# Editing an antibody Fv against a quinol monooxygenase

The surface covered by this antibody spanned the helices and β-strands of a quinol monooxygenase from Bacillota, along with a neighboring loop. It offered a mixture of hydrophobic side chains, charged groups and exposed backbone. All structures and binding outcomes described here were predicted from modeled complexes, and none was measured.

Target sequence: MIKIVAKNYVKADKVKDYIELAKKLVIATNDKDAGCVHYQLYQDTKDPQVLTFLEEWESEEHLKQHMEAEHFKEMVPALSKFQEKPGELNIYRVAE

Starting Fv: VH: EVQLVESGAEVKKPGASVKVSCKASGYTFTTAVFHWVRQAPGQRLEWMGWILWFIGYAKYSQKFQDRVTITRDTSASTAYMELSSLRSEDTAIYYCARDDEKRYYYGLGFGGGVFAYWGQGTLVTVSS VL: QSALTQPASVSGSPGQSITISCTGTSSDVEDLDYVSWFQQHPGKAPKLMLYDVSKRPSGVSSRFSGSKSGNTASLTISGLQAEDEADYYCSSTLSENKYVFGGGTKLTVL

Computed backbone of the complex, before any changes:
Amino acid sequence: MIKIVAKNYVKADKVKDYIELAKKLVIATNDKDAGCVHYQLYQDTKDPQVLTFLEEWESEEHLKQHMEAEHFKEMVPALSKFQEKPGELNIYRVAE
Amino acid sequence: EVQLVESGAEVKKPGASVKVSCKASGYTFTTAVFHWVRQAPGQRLEWMGWILWFIGYAKYSQKFQDRVTITRDTSASTAYMELSSLRSEDTAIYYCARDDEKRYYYGLGFGGGVFAYWGQGTLVTVSS
Amino acid sequence: QSALTQPASVSGSPGQSITISCTGTSSDVEDLDYVSWFQQHPGKAPKLMLYDVSKRPSGVSSRFSGSKSGNTASLTISGLQAEDEADYYCSSTLSENKYVFGGGTKLTVL
Repeated sequence: MIKIVAKNYVKADKVKDYIELAKKLVIATNDKDAGCVHYQLYQDTKDPQVLTFLEEWESEEHLKQHMEAEHFKEMVPALSKFQEKPGELNIYRVAE
Repeated sequence: EVQLVESGAEVKKPGASVKVSCKASGYTFTTAVFHWVRQAPGQRLEWMGWILWFIGYAKYSQKFQDRVTITRDTSASTAYMELSSLRSEDTAIYYCARDDEKRYYYGLGFGGGVFAYWGQGTLVTVSS
Repeated sequence: QSALTQPASVSGSPGQSITISCTGTSSDVEDLDYVSWFQQHPGKAPKLMLYDVSKRPSGVSSRFSGSKSGNTASLTISGLQAEDEADYYCSSTLSENKYVFGGGTKLTVL
């Protein structure tokens, strides 16, 4: 079980465009990607430019397959063009 | 302090393969990206590929994709680059380089490639 | 051809400021937001001097600064010192599987 927190800093004038495209990625990921336990976009309640994917995957192999999927390869580069700066990625496993 | 220590120099014949190791000391962040970059004598730096430490997912430059394999062993804290079908023009110093900043774009097309830490380099000589 | 072009050499005297340019020369290099700069002394590995155009990693002197305008990124070294004599490379990421380095600039301190 792998948890991902992918925080994105989106250009002020691109927030609506980012959310629109990101929702398509969320739908495609939940519909098509095996081992996807949770995959959703969240907006920070204090800063509307902060958009975060919260993800949960059954295994590393499922995450790897997600990154190789056509919808990932097509949509993720397009989403990156709306970012005003690099995001922050945190990866967690269940504490032992 | 992050240190990258590469394996020793190699002398190879044309047609052989070489596998260079890069051992990281200290803690390796799960989001770390290891790059392999080479430099032929008197030439510019040339990017060969990267591996995402966490899942072992690798990407290669188009020039090398048919001959290079990049892997890692998390228990040994070591990344590897194997180059096959060696030619004399593959004579170069092979560097590993790593980013420890938790930066990303999921597309990995922009914003990556800081190359924050470098190994000492491994000289590979291909001679007939 | 390289997608990034640098002058082959630059020179300056101790105490002067010098600037090294890095110009995108293909349509693939439209946005230089993620340019890094490296210093390489003879027989040594490259050392990161700047990333994201103008950010300095810990331990790099404030004499090193960076900027960009259009398709050109610039490294400026102020208060030039003898130990600054080295080769300098810029780099940029063009896609997930294409990372490029400039041809390098030899800095001579006279």

Residues are numbered sequentially along each chain, without an antibody numbering scheme, and binder residues are labeled heavy or light.

In the starting model, heavy F54, I55 and Y57 of CDR-H2 reached from target I2 and I91 on the strands to the helical stretch between E60 and E68. In CDR-H3, heavy R103 and Y105 lay against target P86, heavy Y104 made a backbone hydrogen bond with target G87, and heavy Y106 reached target E55. Heavy T31 rested on target L89 and I91, and light Y34 on target P86. Each design was made from, and compared with, the best one so far, called the baseline.

## Heavy R103G

The binder with heavy R103G was a weaker predicted hit than the baseline. The arginine had rested against target P86, whereas glycine only grazed G87. The pose shifted, separating heavy Y106 from target A6 and E55, and light Y34 from target P86. Removing the side chain and freeing the backbone may have unsettled CDR-H3. The edit was dropped.

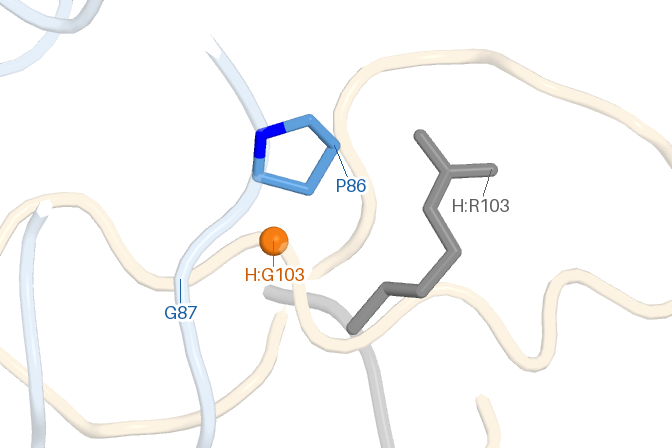
Heavy R103G near target P86 and G87, with the old side chain in gray, the new residue in orange and target residues in blue. Each close-up shows one of several predicted models, with close polar atoms joined by dashes; some don't hold up in repeat predictions, and the text doesn't count them.

## Heavy L52T/L108E

Next to the baseline, the heavy L52T/L108E variant was predicted to bind worse. Neither leucine, one in CDR-H2 and one in CDR-H3, had held a steady target contact, and the variant could not be placed reliably. The contacts therefore did not explain the loss, and both edits were discarded.

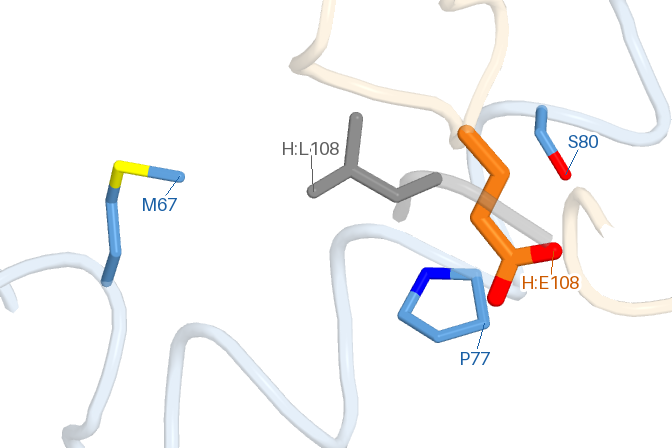
Heavy L108E with target M67, P77 and S80.

## Heavy K102R

The heavy K102R edit seemed to do nothing for predicted binding. This CDR-H3 lysine had only skimmed target G87 through N90. Arginine made a backbone hydrogen bond with target L89 and a further hydrogen bond to N90, while heavy F110 settled against target L89. New hydrogen bonds replace bonds to water, which may explain the lack of net gain. Lysine stayed.

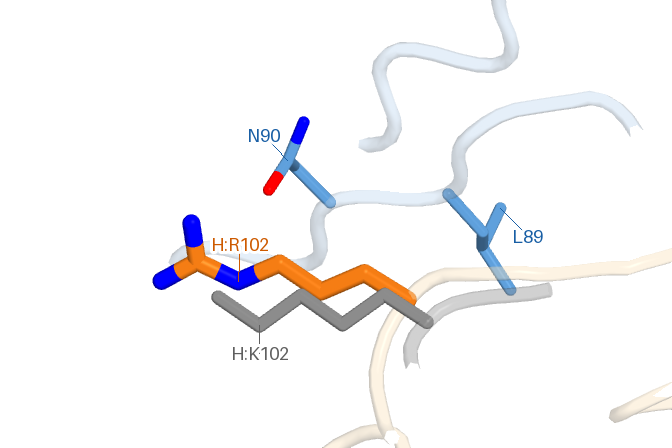
Heavy K102R with target L89 and N90.

## Heavy Y106W

The binder with heavy Y106W was modeled as a hit comparable to the baseline. Tyrosine had contacted target A6, F72 and L89 and hydrogen-bonded to E55. Tryptophan kept target F72 but otherwise lay against V76, P77 and S80, with a backbone hydrogen bond to S80. One set of contacts apparently compensated for the other, and the baseline stood.

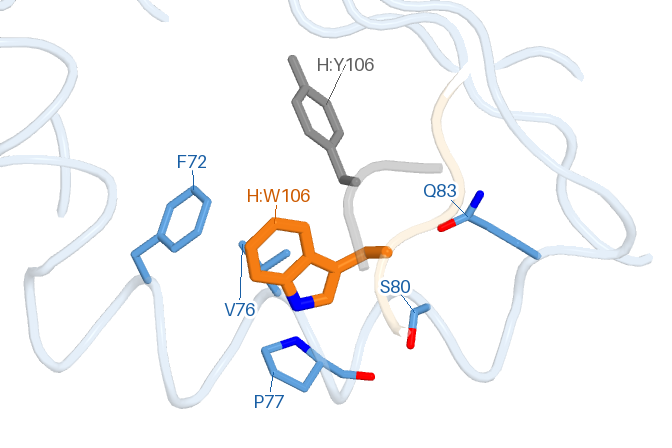
Heavy Y106W with target F72, V76, P77, S80 and Q83, the old binder superimposed on the new pose.

## Heavy Y57K

Next to the baseline, the heavy Y57K variant was predicted to bind far worse. The tyrosine had covered target M67 and E68, and with lysine no reliable pose emerged. A flexible, charged chain was probably a poor substitute for a broad ring on this helix. Tyrosine was retained.

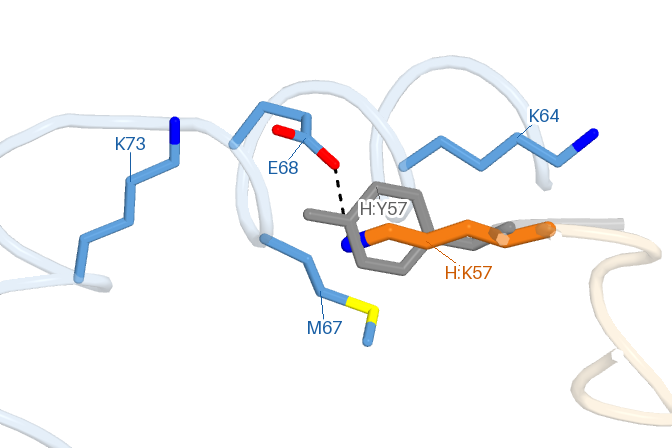
Heavy Y57K with target K64, M67, E68 and K73.

## Heavy G56Q/Y106F/L108H

The heavy G56Q/Y106F/L108H edits seemed to help predicted binding. In CDR-H2, heavy position 56 went from brushing target K64 to forming a backbone hydrogen bond with it. In CDR-H3, heavy H108 met target V76, where leucine had lacked a steady partner. Heavy F106, without the tyrosine hydroxyl, lost the bond to target E55 and the surrounding packing, and only grazed M67. No single edit could be credited, and all three entered the baseline.

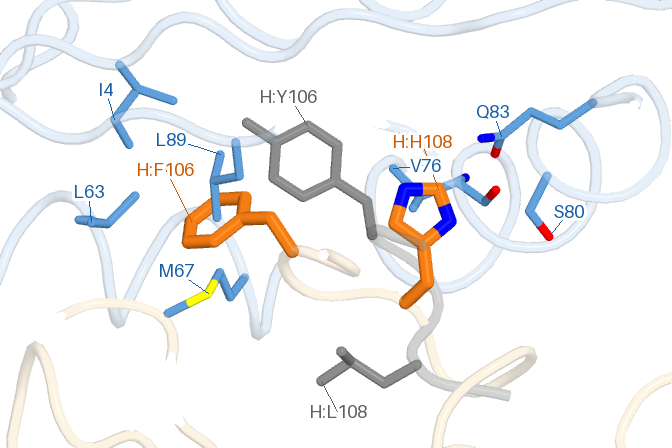
Heavy Y106F/L108H with target I4, L63, M67, V76, S80, Q83 and L89.

## Heavy D99E

The binder with heavy D99E was a predicted hit on a par with the baseline. The edit lengthened a CDR-H3 side chain by one methylene and preserved its charge. Neither version steadily engaged the target, and aspartate remained.

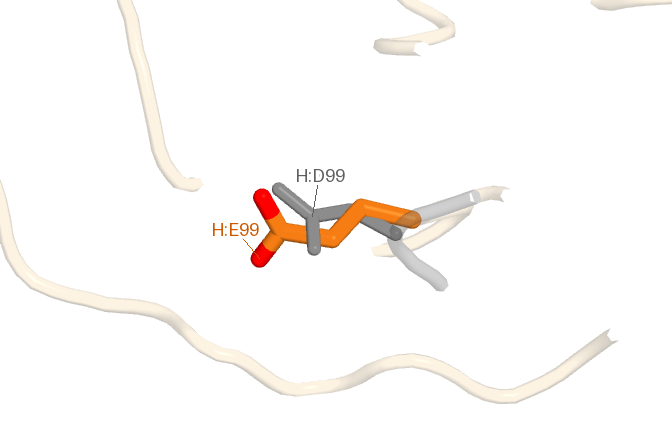
Heavy D99E, with no target residue near enough to be drawn.

## Heavy L52Y/light E96D

Next to the baseline, the heavy L52Y/light E96D variant was computed to bind worse. Heavy L52 had lightly touched target M67, as light E96 in CDR-L3 had touched target K73. Neither replacement held a steady contact. Such marginal losses explained little, and the two effects could not be separated. Neither edit was kept.

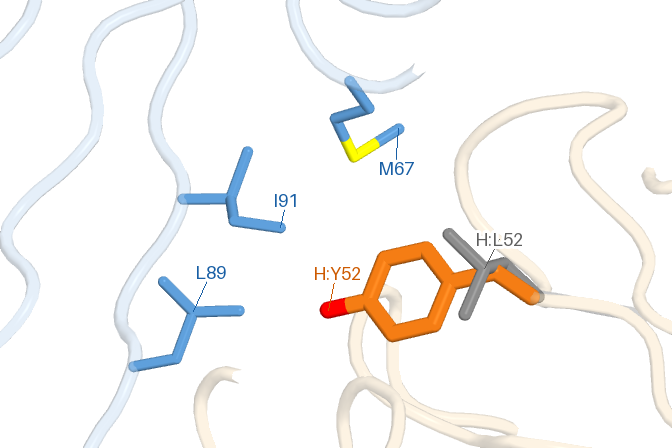
Heavy L52Y with target M67, L89 and I91.

## Heavy F54V

The heavy F54V edit appeared to hurt predicted binding. Phenylalanine had bridged target I2 and I91. Valine kept only I91, although it added a backbone hydrogen bond to target R93. The smaller side chain probably could not span the hydrophobic patch, and phenylalanine stayed.

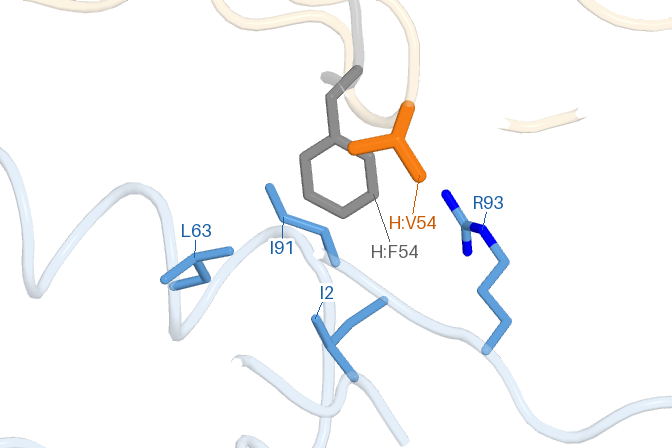
Heavy F54V with target I2, L63, I91 and R93.

## Heavy R103K

The binder with heavy R103K was a weaker hit than the baseline in the predictions. Arginine by now only brushed target P86, and lysine brushed P86 and G87, so the contacts gave no clear cause. Positive charge alone was apparently insufficient, and arginine was retained.

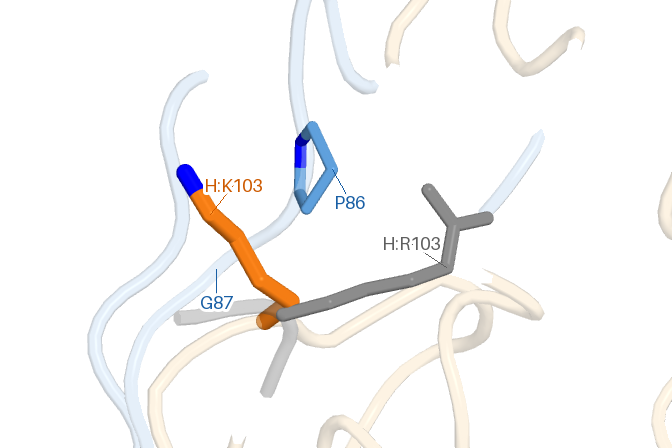
Heavy R103K with target P86 and G87.

## Heavy Y57I

Relative to the baseline, the heavy Y57I variant was expected to bind worse. In this baseline, tyrosine lay across target K64, M67 and E68 and hydrogen-bonded to E68. Isoleucine kept the first two but lost E68 entirely, suggesting that the site favored a long ring with a polar group over hydrophobicity alone. The edit was rejected.

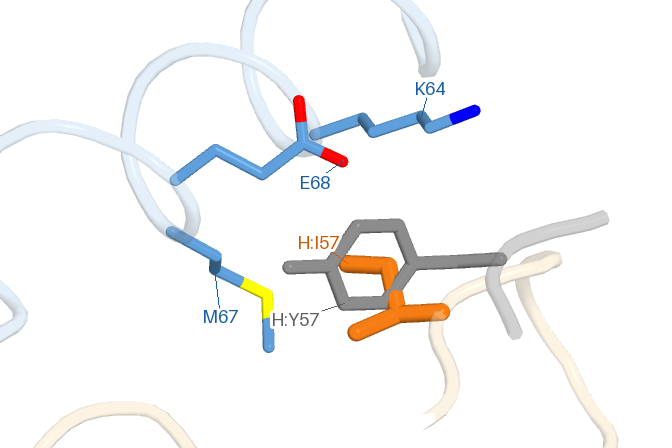
Heavy Y57I with target K64, M67 and E68.

## Heavy F106V

The heavy F106V edit seemed to weaken modeled binding. Valine sat against target M67, which phenylalanine had scarcely reached, so the contacts did not account for the decline. The tolerance of tyrosine and tryptophan here suggested a preference for aromatic residues. Phenylalanine remained.

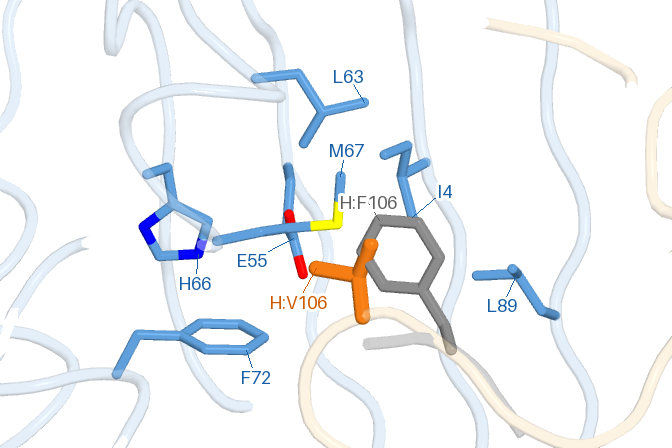
Heavy F106V with target I4, E55, L63, H66, M67, F72 and L89.

## Heavy I55H

The binder with heavy I55H was a far weaker predicted hit than the baseline. Isoleucine had fitted against target E60 and L63, whereas the histidine variant had no dependable pose. A flat, polar ring may have suited this helical site less well than a branched aliphatic chain. The edit was discarded.

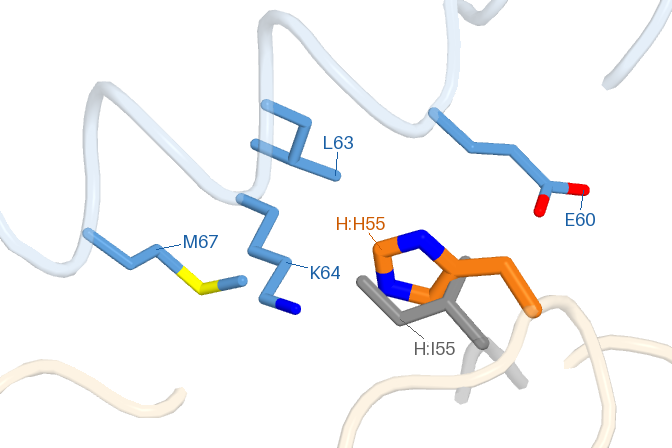
Heavy I55H with target E60, L63, K64 and M67.

## Heavy G107S/F110L

Next to the baseline, the heavy G107S/F110L variant was predicted to bind about equally well. Heavy G107 had skimmed target M67, F72 and V76, and serine skimmed only V76. Heavy F110 had grazed target P77 and S80, and leucine had no steady partner. These CDR-H3 contacts were probably too light to matter much, and the baseline was unchanged.

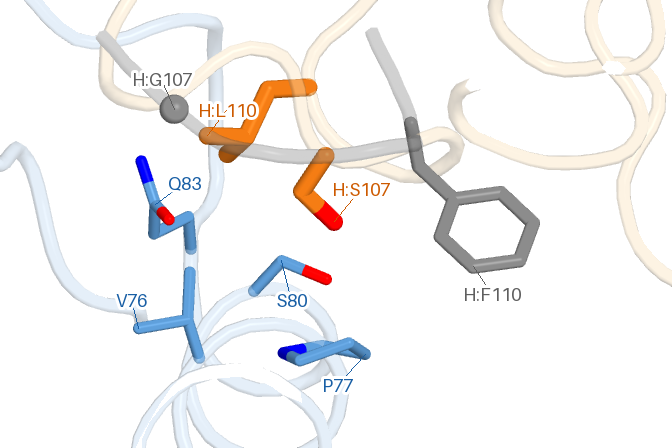
Heavy G107S/F110L with target V76, P77, S80 and Q83, the old binder superimposed on the new pose.

## Heavy L52W

The heavy L52W edit appeared to help predicted binding. Leucine had just reached target M67, but tryptophan nestled against L63, M67, L89 and I91. The large indole probably filled hydrophobic space between helix and strand. Light Y34 also gained packing against target K85 and a hydrogen bond to its backbone. The earlier tyrosine at heavy 52 had made no steady contact, so aromaticity alone seemed insufficient, although that design carried a second edit. Heavy L52W joined the baseline.

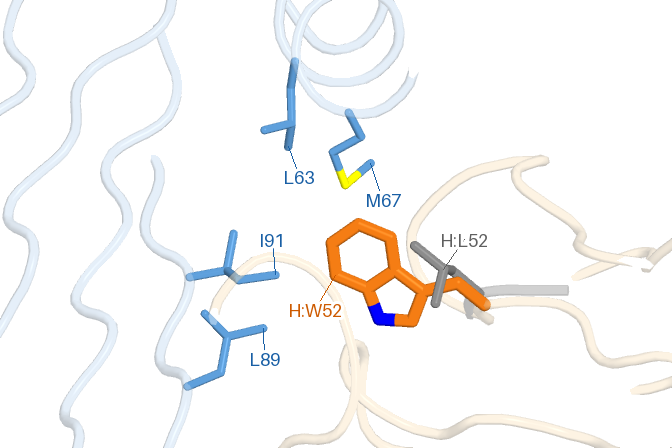
Heavy L52W with target L63, M67, L89 and I91.

## Heavy K102F/F110L

The binder with heavy K102F/F110L was a stronger predicted hit than the baseline. Heavy K102 had brushed target G87 and E88, whereas phenylalanine pressed against L89. Heavy position 110 contacted target S80 both before and after. The pose shifted, costing heavy T31 its contact with target I91, and heavy Y104 and light Y34 their hydrogen bonds to target G87 and K85, respectively. Covering L89 was a plausible source of the gain, but neither edit was tested alone. Both were carried forward.

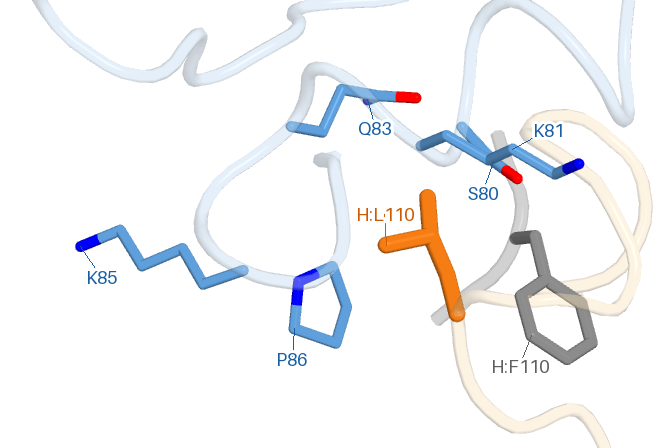
Heavy F110L with target S80, K81, Q83, K85 and P86.

## Heavy Y57W

Next to the baseline, the heavy Y57W variant was predicted to bind better. Tyrosine still covered target K64, M67 and E68 but no longer hydrogen-bonded to E68. Tryptophan covered the same residues and restored that bond. A broad ring bearing a hydrogen-bond donor seemed to suit the site, consistent with the losses for lysine and isoleucine. The edit was kept.

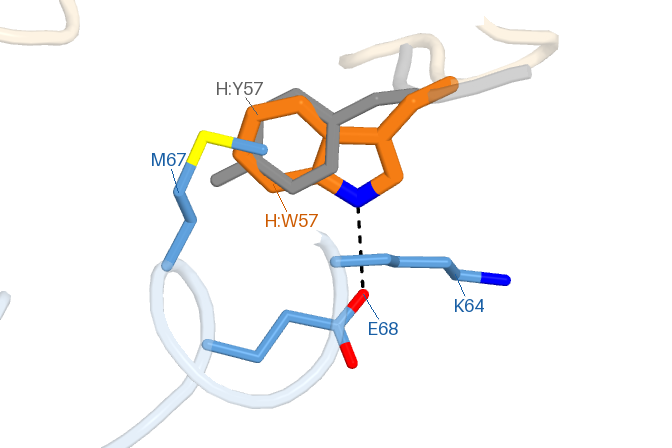
Heavy Y57W with target K64, M67 and E68.

## Heavy L110F

The heavy L110F edit seemed to make no difference to predicted binding. Leucine had only grazed target P77, and phenylalanine made no steady contact. This neutral reversal suggested that heavy K102F had supplied most of the earlier paired gain. Leucine stayed.

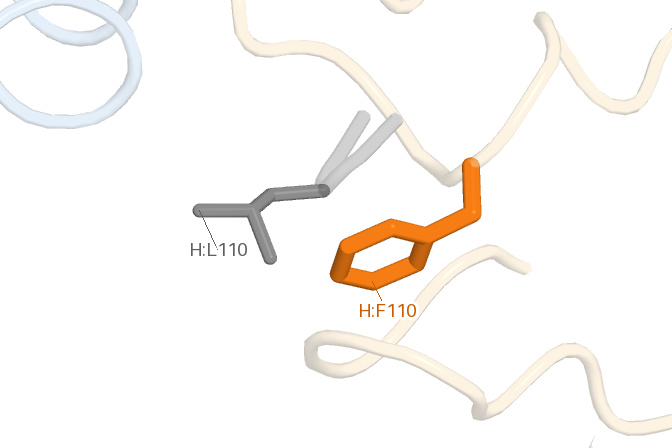
Heavy L110F, with the old binder superimposed on the new pose and no target residue near enough to be drawn.

## Heavy L52W/G56Q/Y57W/K102F/Y106F/L108H/F110L

The best design overall carried these seven edits and an unchanged light chain. It was predicted to bind far better than the starting Fv, with a confidently modeled interface.

Final Fv: VH: EVQLVESGAEVKKPGASVKVSCKASGYTFTTAVFHWVRQAPGQRLEWMGWIWWFIQWAKYSQKFQDRVTITRDTSASTAYMELSSLRSEDTAIYYCARDDEFRYYFGHGLGGGVFAYWGQGTLVTVSS VL: QSALTQPASVSGSPGQSITISCTGTSSDVEDLDYVSWFQQHPGKAPKLMLYDVSKRPSGVSSRFSGSKSGNTASLTISGLQAEDEADYYCSSTLSENKYVFGGGTKLTVL

CDR-H3 had changed partners along the way. Heavy Y105, although never edited, now lay among target I4, A6, L63, M67, F72 and L89 and made the hydrogen bond to E55 once supplied by heavy Y106. Heavy F106 lay against target A6, N8 and G87 through L89, heavy Y104 met target F72, and heavy H108 hydrogen-bonded to target Q83.

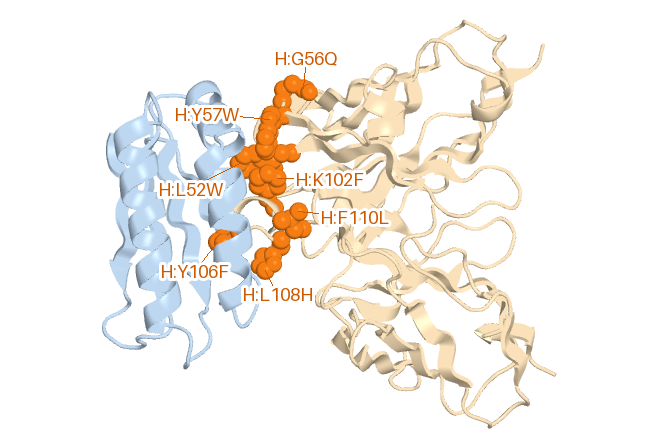
The final complex, with the target in pale blue, the binder in pale orange and side chains that differ from the start as orange spheres.

The predictions favored broad aromatic coverage of the hydrophobic surface around target L63, M67, L89 and I91, supplied by tryptophan at heavy 52 and phenylalanine at heavy 54 and probably 102. On the helix, they favored isoleucine at heavy 55 and, at heavy 57, a large ring able to hydrogen-bond to target E68. In CDR-H3, they favored arginine at heavy 103 beside target P86 and an aromatic residue at heavy 106. Heavy Y105 looked central, though on the evidence of contacts alone.

Heavy positions 99, 107 and 110 tolerated the modest edits tried. The edits to avoid, according to the predictions, were smaller aliphatic replacements for the rings at heavy 54, 57 and 106, histidine at heavy 55, lysine at heavy 57, and glycine or even lysine at heavy 103.